# Designing a minibinder against an Azospirillaceae nucleotidyltransferase family protein

The target is a nucleotidyltransferase family protein from Azospirillaceae.

Target sequence: MIDSRTLPLIQAIMATLRAHYGDALVAVYLFDSRARGDHREDSDVDLAVALRDPKQPLVYADMELVDLTYDLQVEAGLYVQPWALPLTAMEGQDDSRAKLAATVKAEGRLVGLPRTS

Starting binder sequence: MSEKEKKIQEFFARMKERYEEKASEGESEEDEEELERYRRFAVKQLVDLMVRLEELMPEGKEQIRKAMAELEGEEDADTLFDIAMDLVELLKQ

Folding the sequences together gives this model.
């Protein structure tokens, strides 16, 4: 369940990602890589950002996501850990980040769609 | 390898710049709390990035792990970003 303080941050992130990536943005999923562990006092936001042609190597795509979202997360007081996820990995055609793709398929929560056309 | 190092260095430099811009804005107790949040989030992002760099640079695994441990123990922002920059220099070797 997305709480009332996380939702505005997710909406701002989505607006930023849509503006930057356009049609390359496929979907954004919320998942909690730390939900499998024990209790933590502060919550982090884990986002898988599905992209058609992310920068390679993928750590550069991750850096770009951080650049786009860092000020938003600090202002909101919620740490965001973004992960670039190639669409080809979600489709099973690419084994880069296959573990992330599997986690998203199993427990990811869709929180943003591109504007369809 | 020099293009990889340049892009990583530029990212670290942008994070430092964001911190320094915030540090220049005010001196109130509220400003200090926000600045600490900038520092704390920077530590988290740098550590998370370094975990991902292990996959890209498996030969640098020990240096990366050492830098992560130093970052987690560091409270000074200038030293924080110096640790990140030093890692890039070590990975050239």
């Amino acid at each position: 369940m997305i709480d009332s303080r996380t939702l505005p941050l997710i909406q701002a992130i989505m607006a930023t990602l849509r503006a930057h990536y356009g049609d390359a943005l496929v979907a954004v999923y919320l998942f909690d890589s730390r939900a499998r562990g024990d209790h933590r006092e502060d919550s982090d936001v884990d986002l898988a950002v599905a992209l058609r042609d992310p920068k390679q190597p993928l750590v550069y795509a991750d850096m770009e996501l951080v650049d786009l979202t860092y000020d938003l997360q600090v202002e909101a007081g919620l740490y965001v850990q973004p992960w670039a996820l190639p669409l080809t990995a979600m489709e099973g055609q690419d084994d880069s980040r296959a573990k992330l793709a599997a986690t998203v398929k199993a427990e990811g929560r869709l929180v943003g769609l591109p504007r369809t056309s | 390898m020099s293009e990889k190092e340049k892009k990583i260095q530029e990212f670290f430099a942008r994070m430092k710049e964001r911190y320094e811009e915030k540090a220049s804005e005010g001196e109130s107790e509220e400003d200090e709390e926000e600045l600490e949040r900038y520092r704390r989030f920077a530590v988290k992002q740098l550590v998370d990035l370094m975990v991902r760099l292990e996959e890209l640079m498996p030969e640098g695994k020990e240096q990366i792990r050492k830098a992560m441990a130093e970052l987690e123990g560091e409270e000074d922002a200038d030293t924080l970003f110096d640790i990140a920059m030093d890692l890039v220099e070590l990975l050239k070797q």

All structures and effects described here are computed predictions, plausible but not verified by measurement.

## The helical face around target M63 and Y70

Step 1 introduces I8L in the binder's first helix and is expected to enhance affinity. Isoleucine only grazes target M63, whereas leucine rests against it. Moving the side-chain branch further from the backbone probably improves this hydrophobic fit. I8L enters the running best.

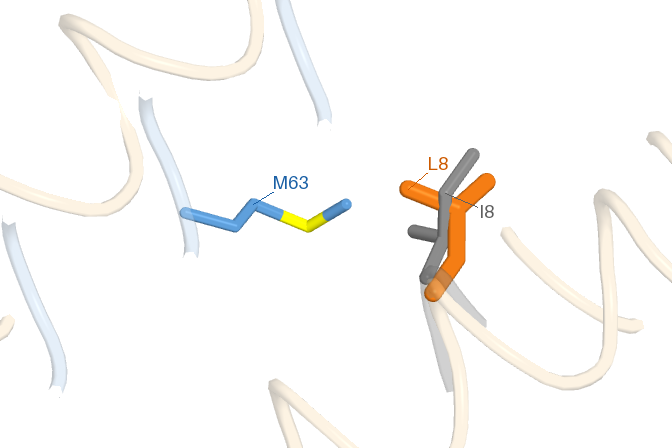
I8L beside target M63, with the old side chain in gray, the new one in orange and the target in blue. Dashes in these pictures mark polar contacts in a single prediction; some don't hold up in repeat predictions, and the text doesn't count them.

In step 2, A42G in the second helix ranks worse. The backbone hydrogen bond to target Y70 survives, but binder F41 loses its packing against that ring, and binder L49 parts from target V59. Glycine may loosen the helix that positions both side chains.

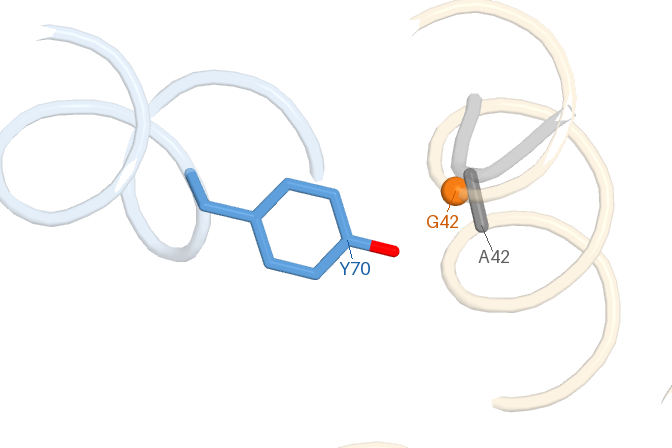
A42G beside target Y70.

Step 3 returns to the first helix with L8G, and predicted affinity is lower. Glycine gives up the contact with target M63 and merely brushes target Y60. Binder F12 now meets M63, but binder L49 and L56 lose their contacts with target V59 and P57. Together with step 1, this suggests that position 8 needs a side chain that reaches the methionine.

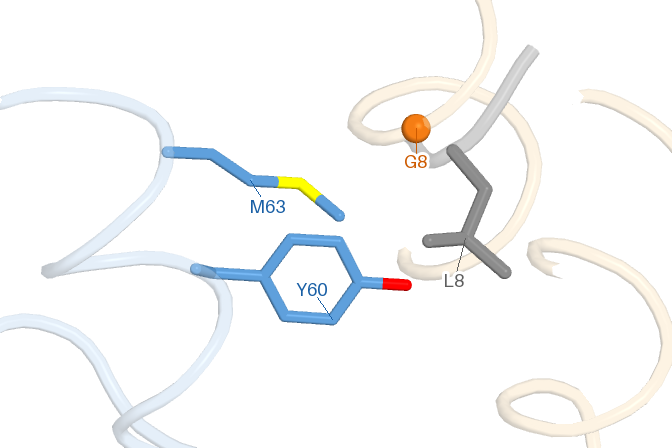
L8G with target Y60 and M63.

Step 4, R18A in the first helix, is predicted to be strongly deleterious. Arginine forms a salt bridge with target D67 and a hydrogen bond to its backbone, while alanine makes no lasting contact. Binder Y38 and A42 also lose interactions with target Y70, so the arginine appears to anchor its surroundings as well as pairing with a negative charge.

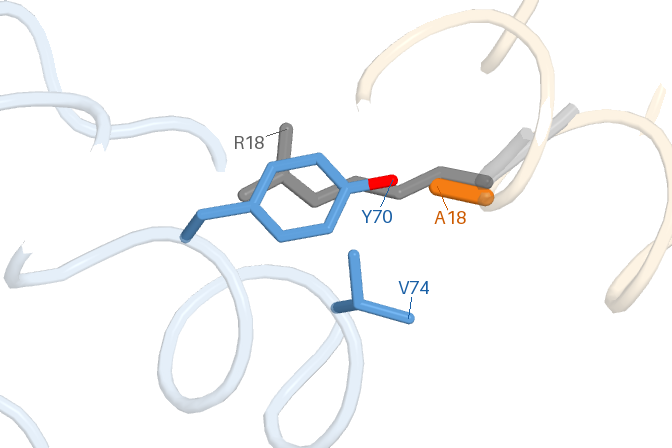
R18A with target Y70 and V74, the old binder superimposed on the new pose.

F41V, in the second helix, is expected to reduce affinity in step 5. Phenylalanine spreads over target Y70, Q73, V74, G77, L78 and Y79. The smaller valine no longer reaches G77 or L78, and binder Q45 loses its hydrogen bonds to Y79. A broad ring seems better suited to spanning the target's helix and adjoining loop.

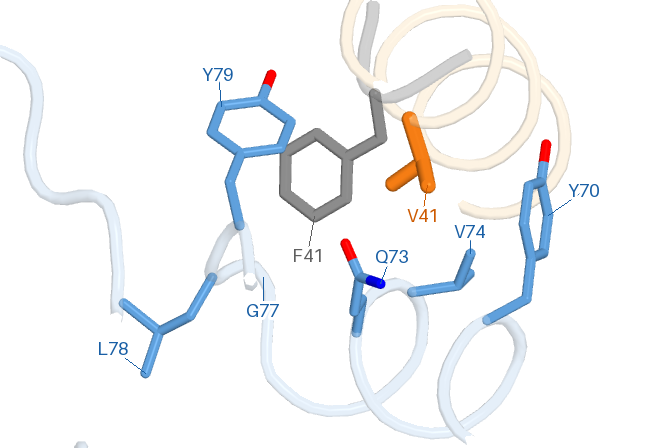
F41V with target Y70, Q73, V74, G77, L78 and Y79.

## The flanks near target P57 and E75

Step 6 combines a first-helix mutation with three in the second helix, R18E/D48S/R52F/L56K, and ranks far worse. Binder E18 lies against target Y70 and V74 without the former salt bridge to D67, and binder S48 trades target Y79 and Q81 for D62 and W83. Binder F52 meets target P57 and V59, giving up arginine's salt bridge to D62 and hydrogen bonds to Q81 and P82. Binder K56 loses leucine's contact with target P57, and the whole pose shifts. Removing both arginines from an acidic surface is a plausible cause, though the mutations cannot be judged separately.

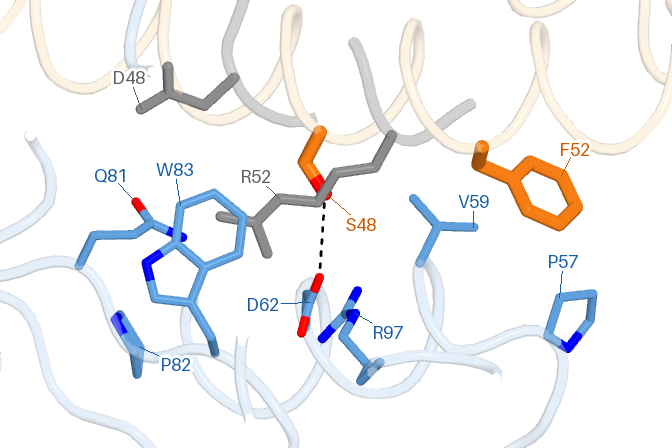
R52F and D48S with target P57, V59, D62, Q81, P82, W83 and R97.

With L56Y in the second helix, step 7 gives a higher predicted affinity. Leucine touches target P57 alone, while tyrosine covers both P57 and V59, and binder L49 shifts from V59 toward target D62. The larger ring probably buries this nonpolar patch more fully. L56Y joins I8L in the running best.

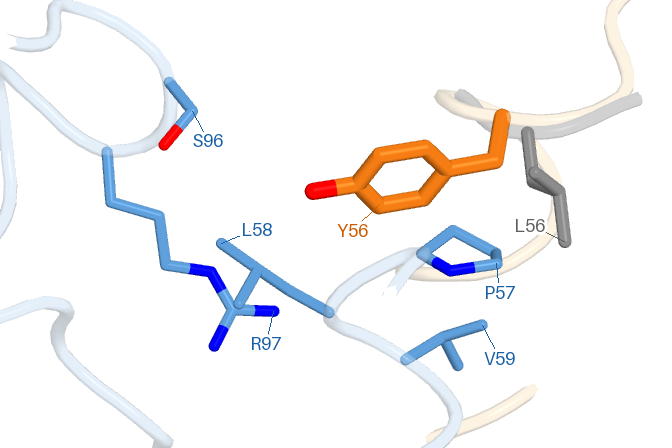
L56Y with target P57, L58, V59, S96 and R97.

Step 8, E34K in the second helix, is predicted to be neutral. Glutamate scarcely reaches target V74, whereas lysine forms a salt bridge with target E75. Competition from water may leave such an ion pair with little net value, and the mutation is not kept.

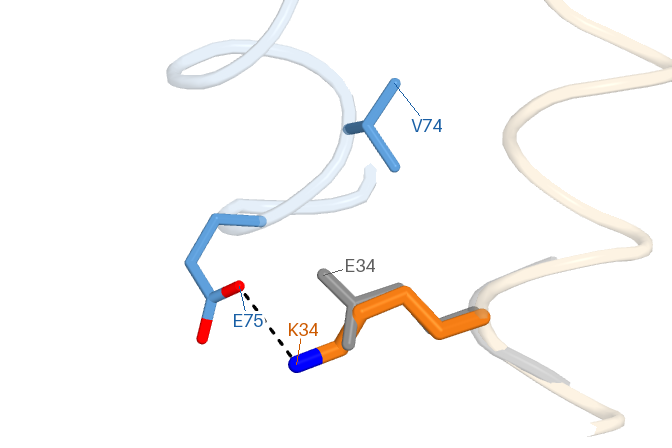
E34K with target V74 and E75.

## Around target Q81 and R40

In step 9, E30R/D48S/L49I/V51S alters one loop position and three in the second helix, and is predicted to be beneficial. Binder D48 hydrogen-bonds to target Y79 and leans on Q81, whereas serine hydrogen-bonds to Q81. Binder I49 retains leucine's contacts with target D62 and M63 and adds V59. Binder positions 30 and 51 have no persistent target contact before or after.

Better packing and the removal of a negative charge near an acidic surface may outweigh the hydrogen bonds lost between binder Q45 and target Y79, and between binder R52 and target Q81. No single mutation can take the credit, and all four pass into the running best.

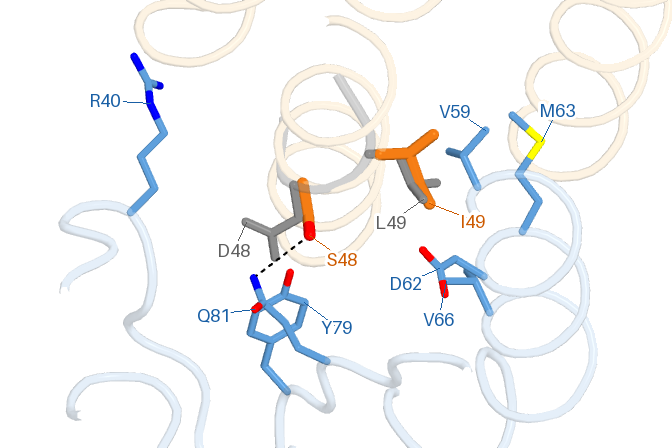
L49I and D48S with target R40, V59, D62, M63, V66, Y79 and Q81.

Step 10 places E72Y in the third helix and ranks worse. Glutamate pairs with target R40, but tyrosine finds no stable partner. Binder Y56 also loses its hold on target P57 and V59. Although binder K44 gains a salt bridge to target D44, the original ion pair may matter more for seating the binder.

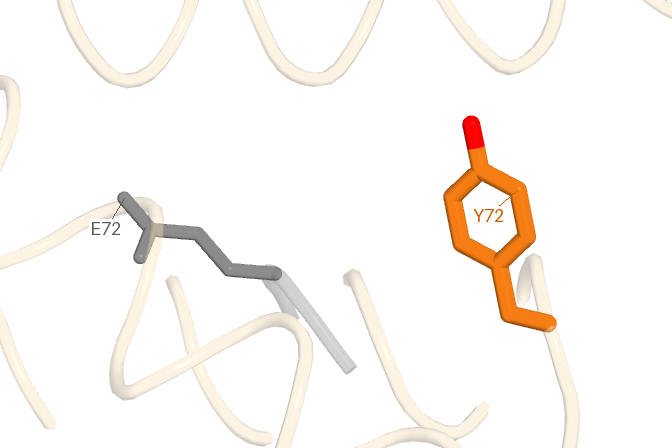
E72Y, with the old binder superimposed on the new pose and no target residue near enough to be drawn.

## The target's Y70–Y79 segment and the periphery

Step 11 applies R18E/Y38H/F41R/Q45D across the first two helices, and predicted affinity is much lower. Binder E18 still touches target Y70 but loses the salt bridges to D67 and D71, and binder H38 lacks tyrosine's hydrogen bond to target D71. Binder R41 hydrogen-bonds to the target backbone at Q73 and L78 but covers less of the patch than phenylalanine. Binder D45 retains only target V66, losing glutamine's hydrogen bonds to Q73 and V80. The added acids probably suit this acidic face poorly, and step 4 suggests that losing R18 could explain much of the decline.

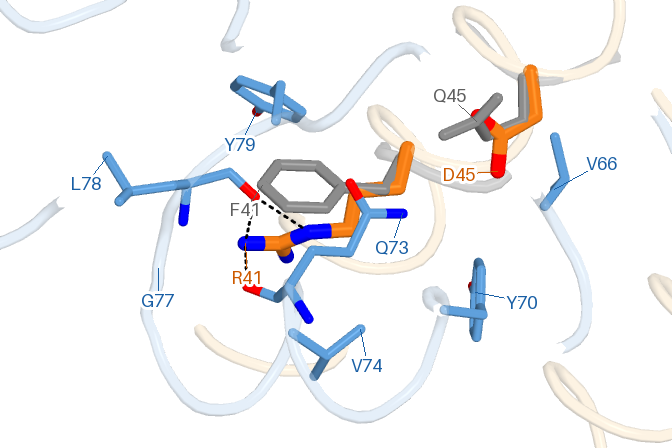
F41R and Q45D with target V66, Y70, Q73, V74, G77, L78 and Y79.

R37F, the second-helix mutation of step 12, is predicted to be deleterious. Arginine donates a hydrogen bond to the backbone of target V74, which phenylalanine replaces with packing against V74, G77 and Y79. Meanwhile, binder R18 loses its salt bridge to target D71, and binder Y38 disengages from target Y70. The new nonpolar contact apparently does not repay these losses.

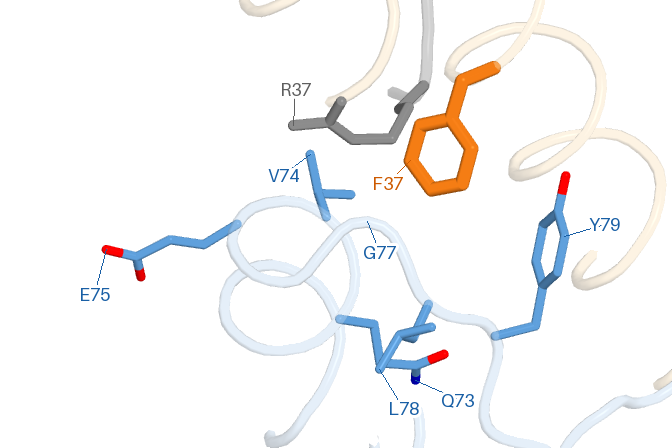
R37F with target Q73, V74, E75, G77, L78 and Y79.

Step 13, E55D in the second helix, leaves predicted affinity about the same. Neither acid engages the target consistently, so shortening the side chain has little to disturb. The running best keeps E55.

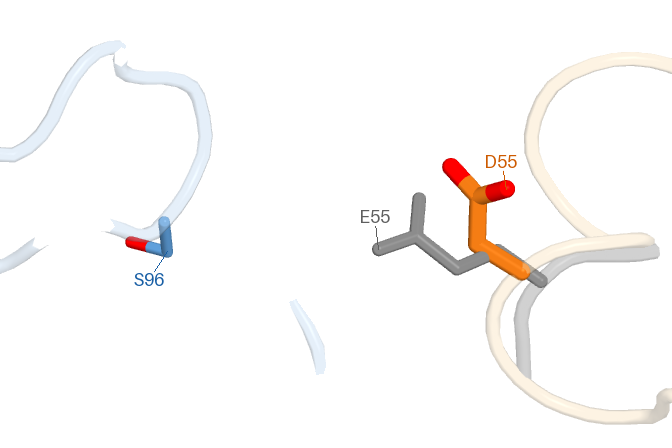
E55D near target S96.

In step 14, M15L in the first helix ranks level with the running best. Both residues lie against target Y70, suggesting that either hydrophobic side chain serves. Methionine stays.

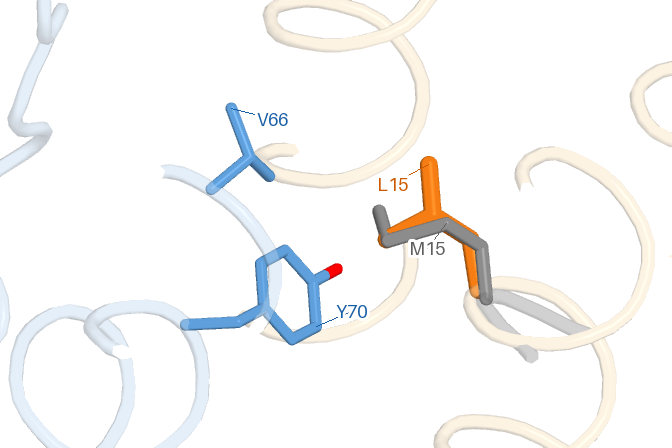
M15L with target V66 and Y70.

Step 15, E34Q/R37T/Q45Y/E72D in the second and third helices, is expected to reduce affinity. Binder Q34 replaces a like-charge approach to target E75 with a hydrogen bond. Binder Y45 preserves glutamine's hydrogen bonds to target Q73 and V80 and extends to P82. However, binder T37 touches target V74 without bonding to its backbone, and the shorter binder D72 loses the salt bridge to target R40. These losses echo steps 10 and 12 and may explain the result, although neither is isolated here.

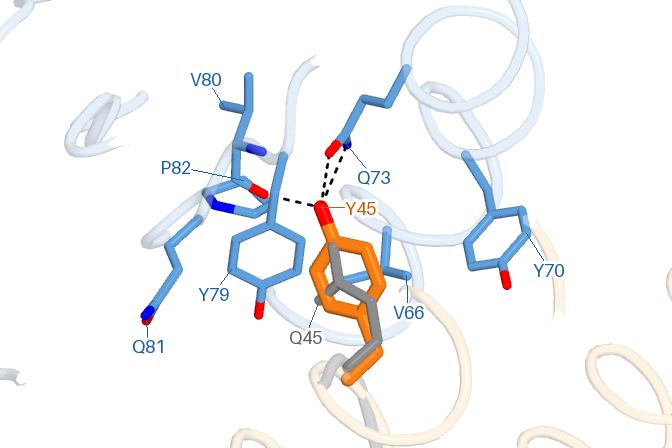
Q45Y with target V66, Y70, Q73, Y79, V80, Q81 and P82.

For step 16, R14A in the first helix, the predicted effect is neutral. Arginine packs against target D67 and forms a salt bridge with it, whereas alanine hardly reaches it. Binder R18 also engages D67, which may make this bridge redundant. The mutation is not retained.

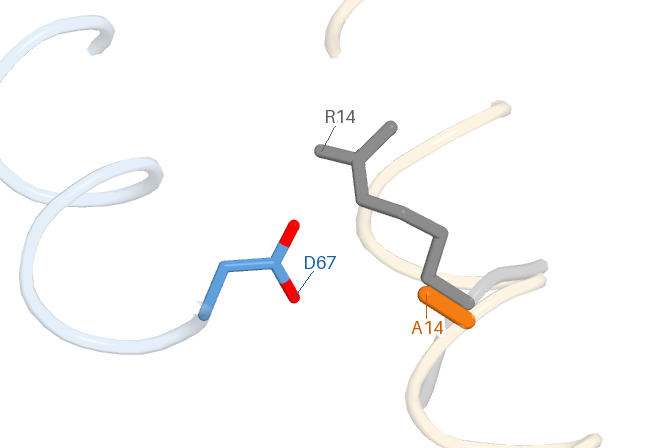
R14A beside target D67.

Step 17 makes Y56F in the second helix, with essentially no change in predicted affinity. Both rings cover target P57 and V59, so the gain in step 7 probably comes from the ring, with little help from the hydroxyl. Tyrosine remains in the running best.

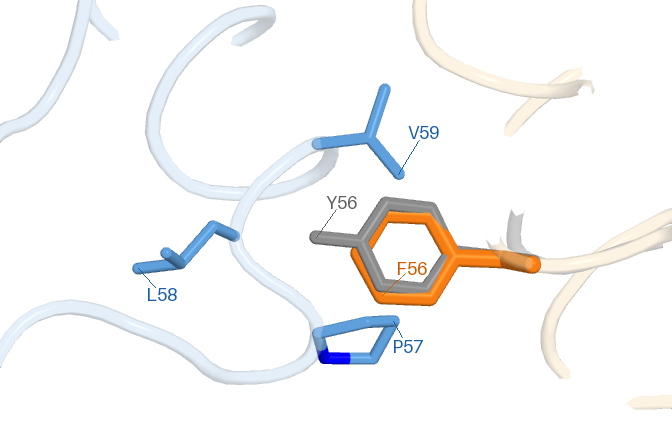
Y56F with target P57, L58 and V59.

In step 18, E34R in the second helix ranks about the same. Glutamate sits near the like-charged target E75, and arginine turns that encounter into a salt bridge. As with lysine in step 8, the better charge match brings no clear predicted benefit and is not carried forward.

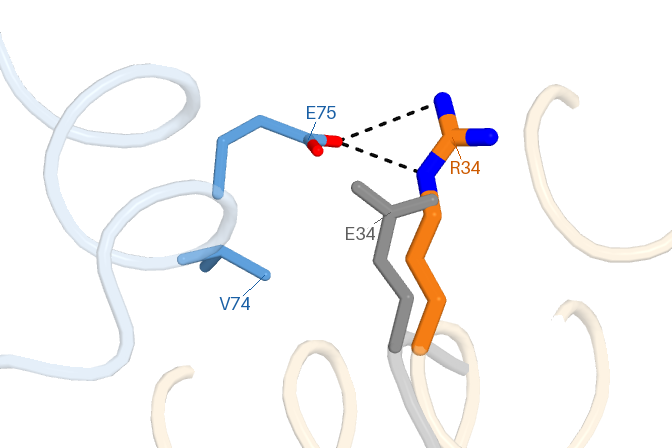
E34R with target V74 and E75.

## The interface as a whole

The best design overall comes from step 9 and carries I8L/E30R/D48S/L49I/V51S/L56Y. It ranks far better than the starting binder, and its interface is predicted with confidence.

Final binder sequence: MSEKEKKLQEFFARMKERYEEKASEGESERDEEELERYRRFAVKQLVSIMSRLEEYMPEGKEQIRKAMAELEGEEDADTLFDIAMDLVELLKQ

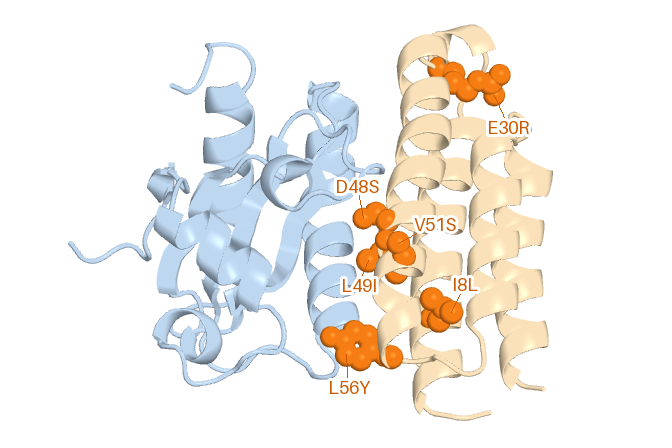
The final complex, with the target in pale blue, the binder in pale orange and the side chains that differ from the start as orange spheres.

The predictions favor a binder that combines close hydrophobic packing with a few well-placed polar anchors. The packing comes from leucine at position 8 against target M63, phenylalanine at 41 across the target's Y70–Y79 segment, and tyrosine or phenylalanine at 56 over target P57 and V59. The clearest anchor is binder R18 at target D67 and D71, supported by binder R37 at the backbone of target V74 and binder E72 at target R40. Binder S48 and I49 are favored as part of a group, and the case for keeping binder Y38, Q45 and R52 likewise rests on combined mutations.

Binder positions 14, 15, 34 and 55 tolerate the substitutions tried, even when a salt bridge is gained or lost. The predictions argue against glycine at helical positions 8 and 42, shrinking F41 to valine, and any exchange that sacrifices the polar contacts of R37, E72 or, above all, R18.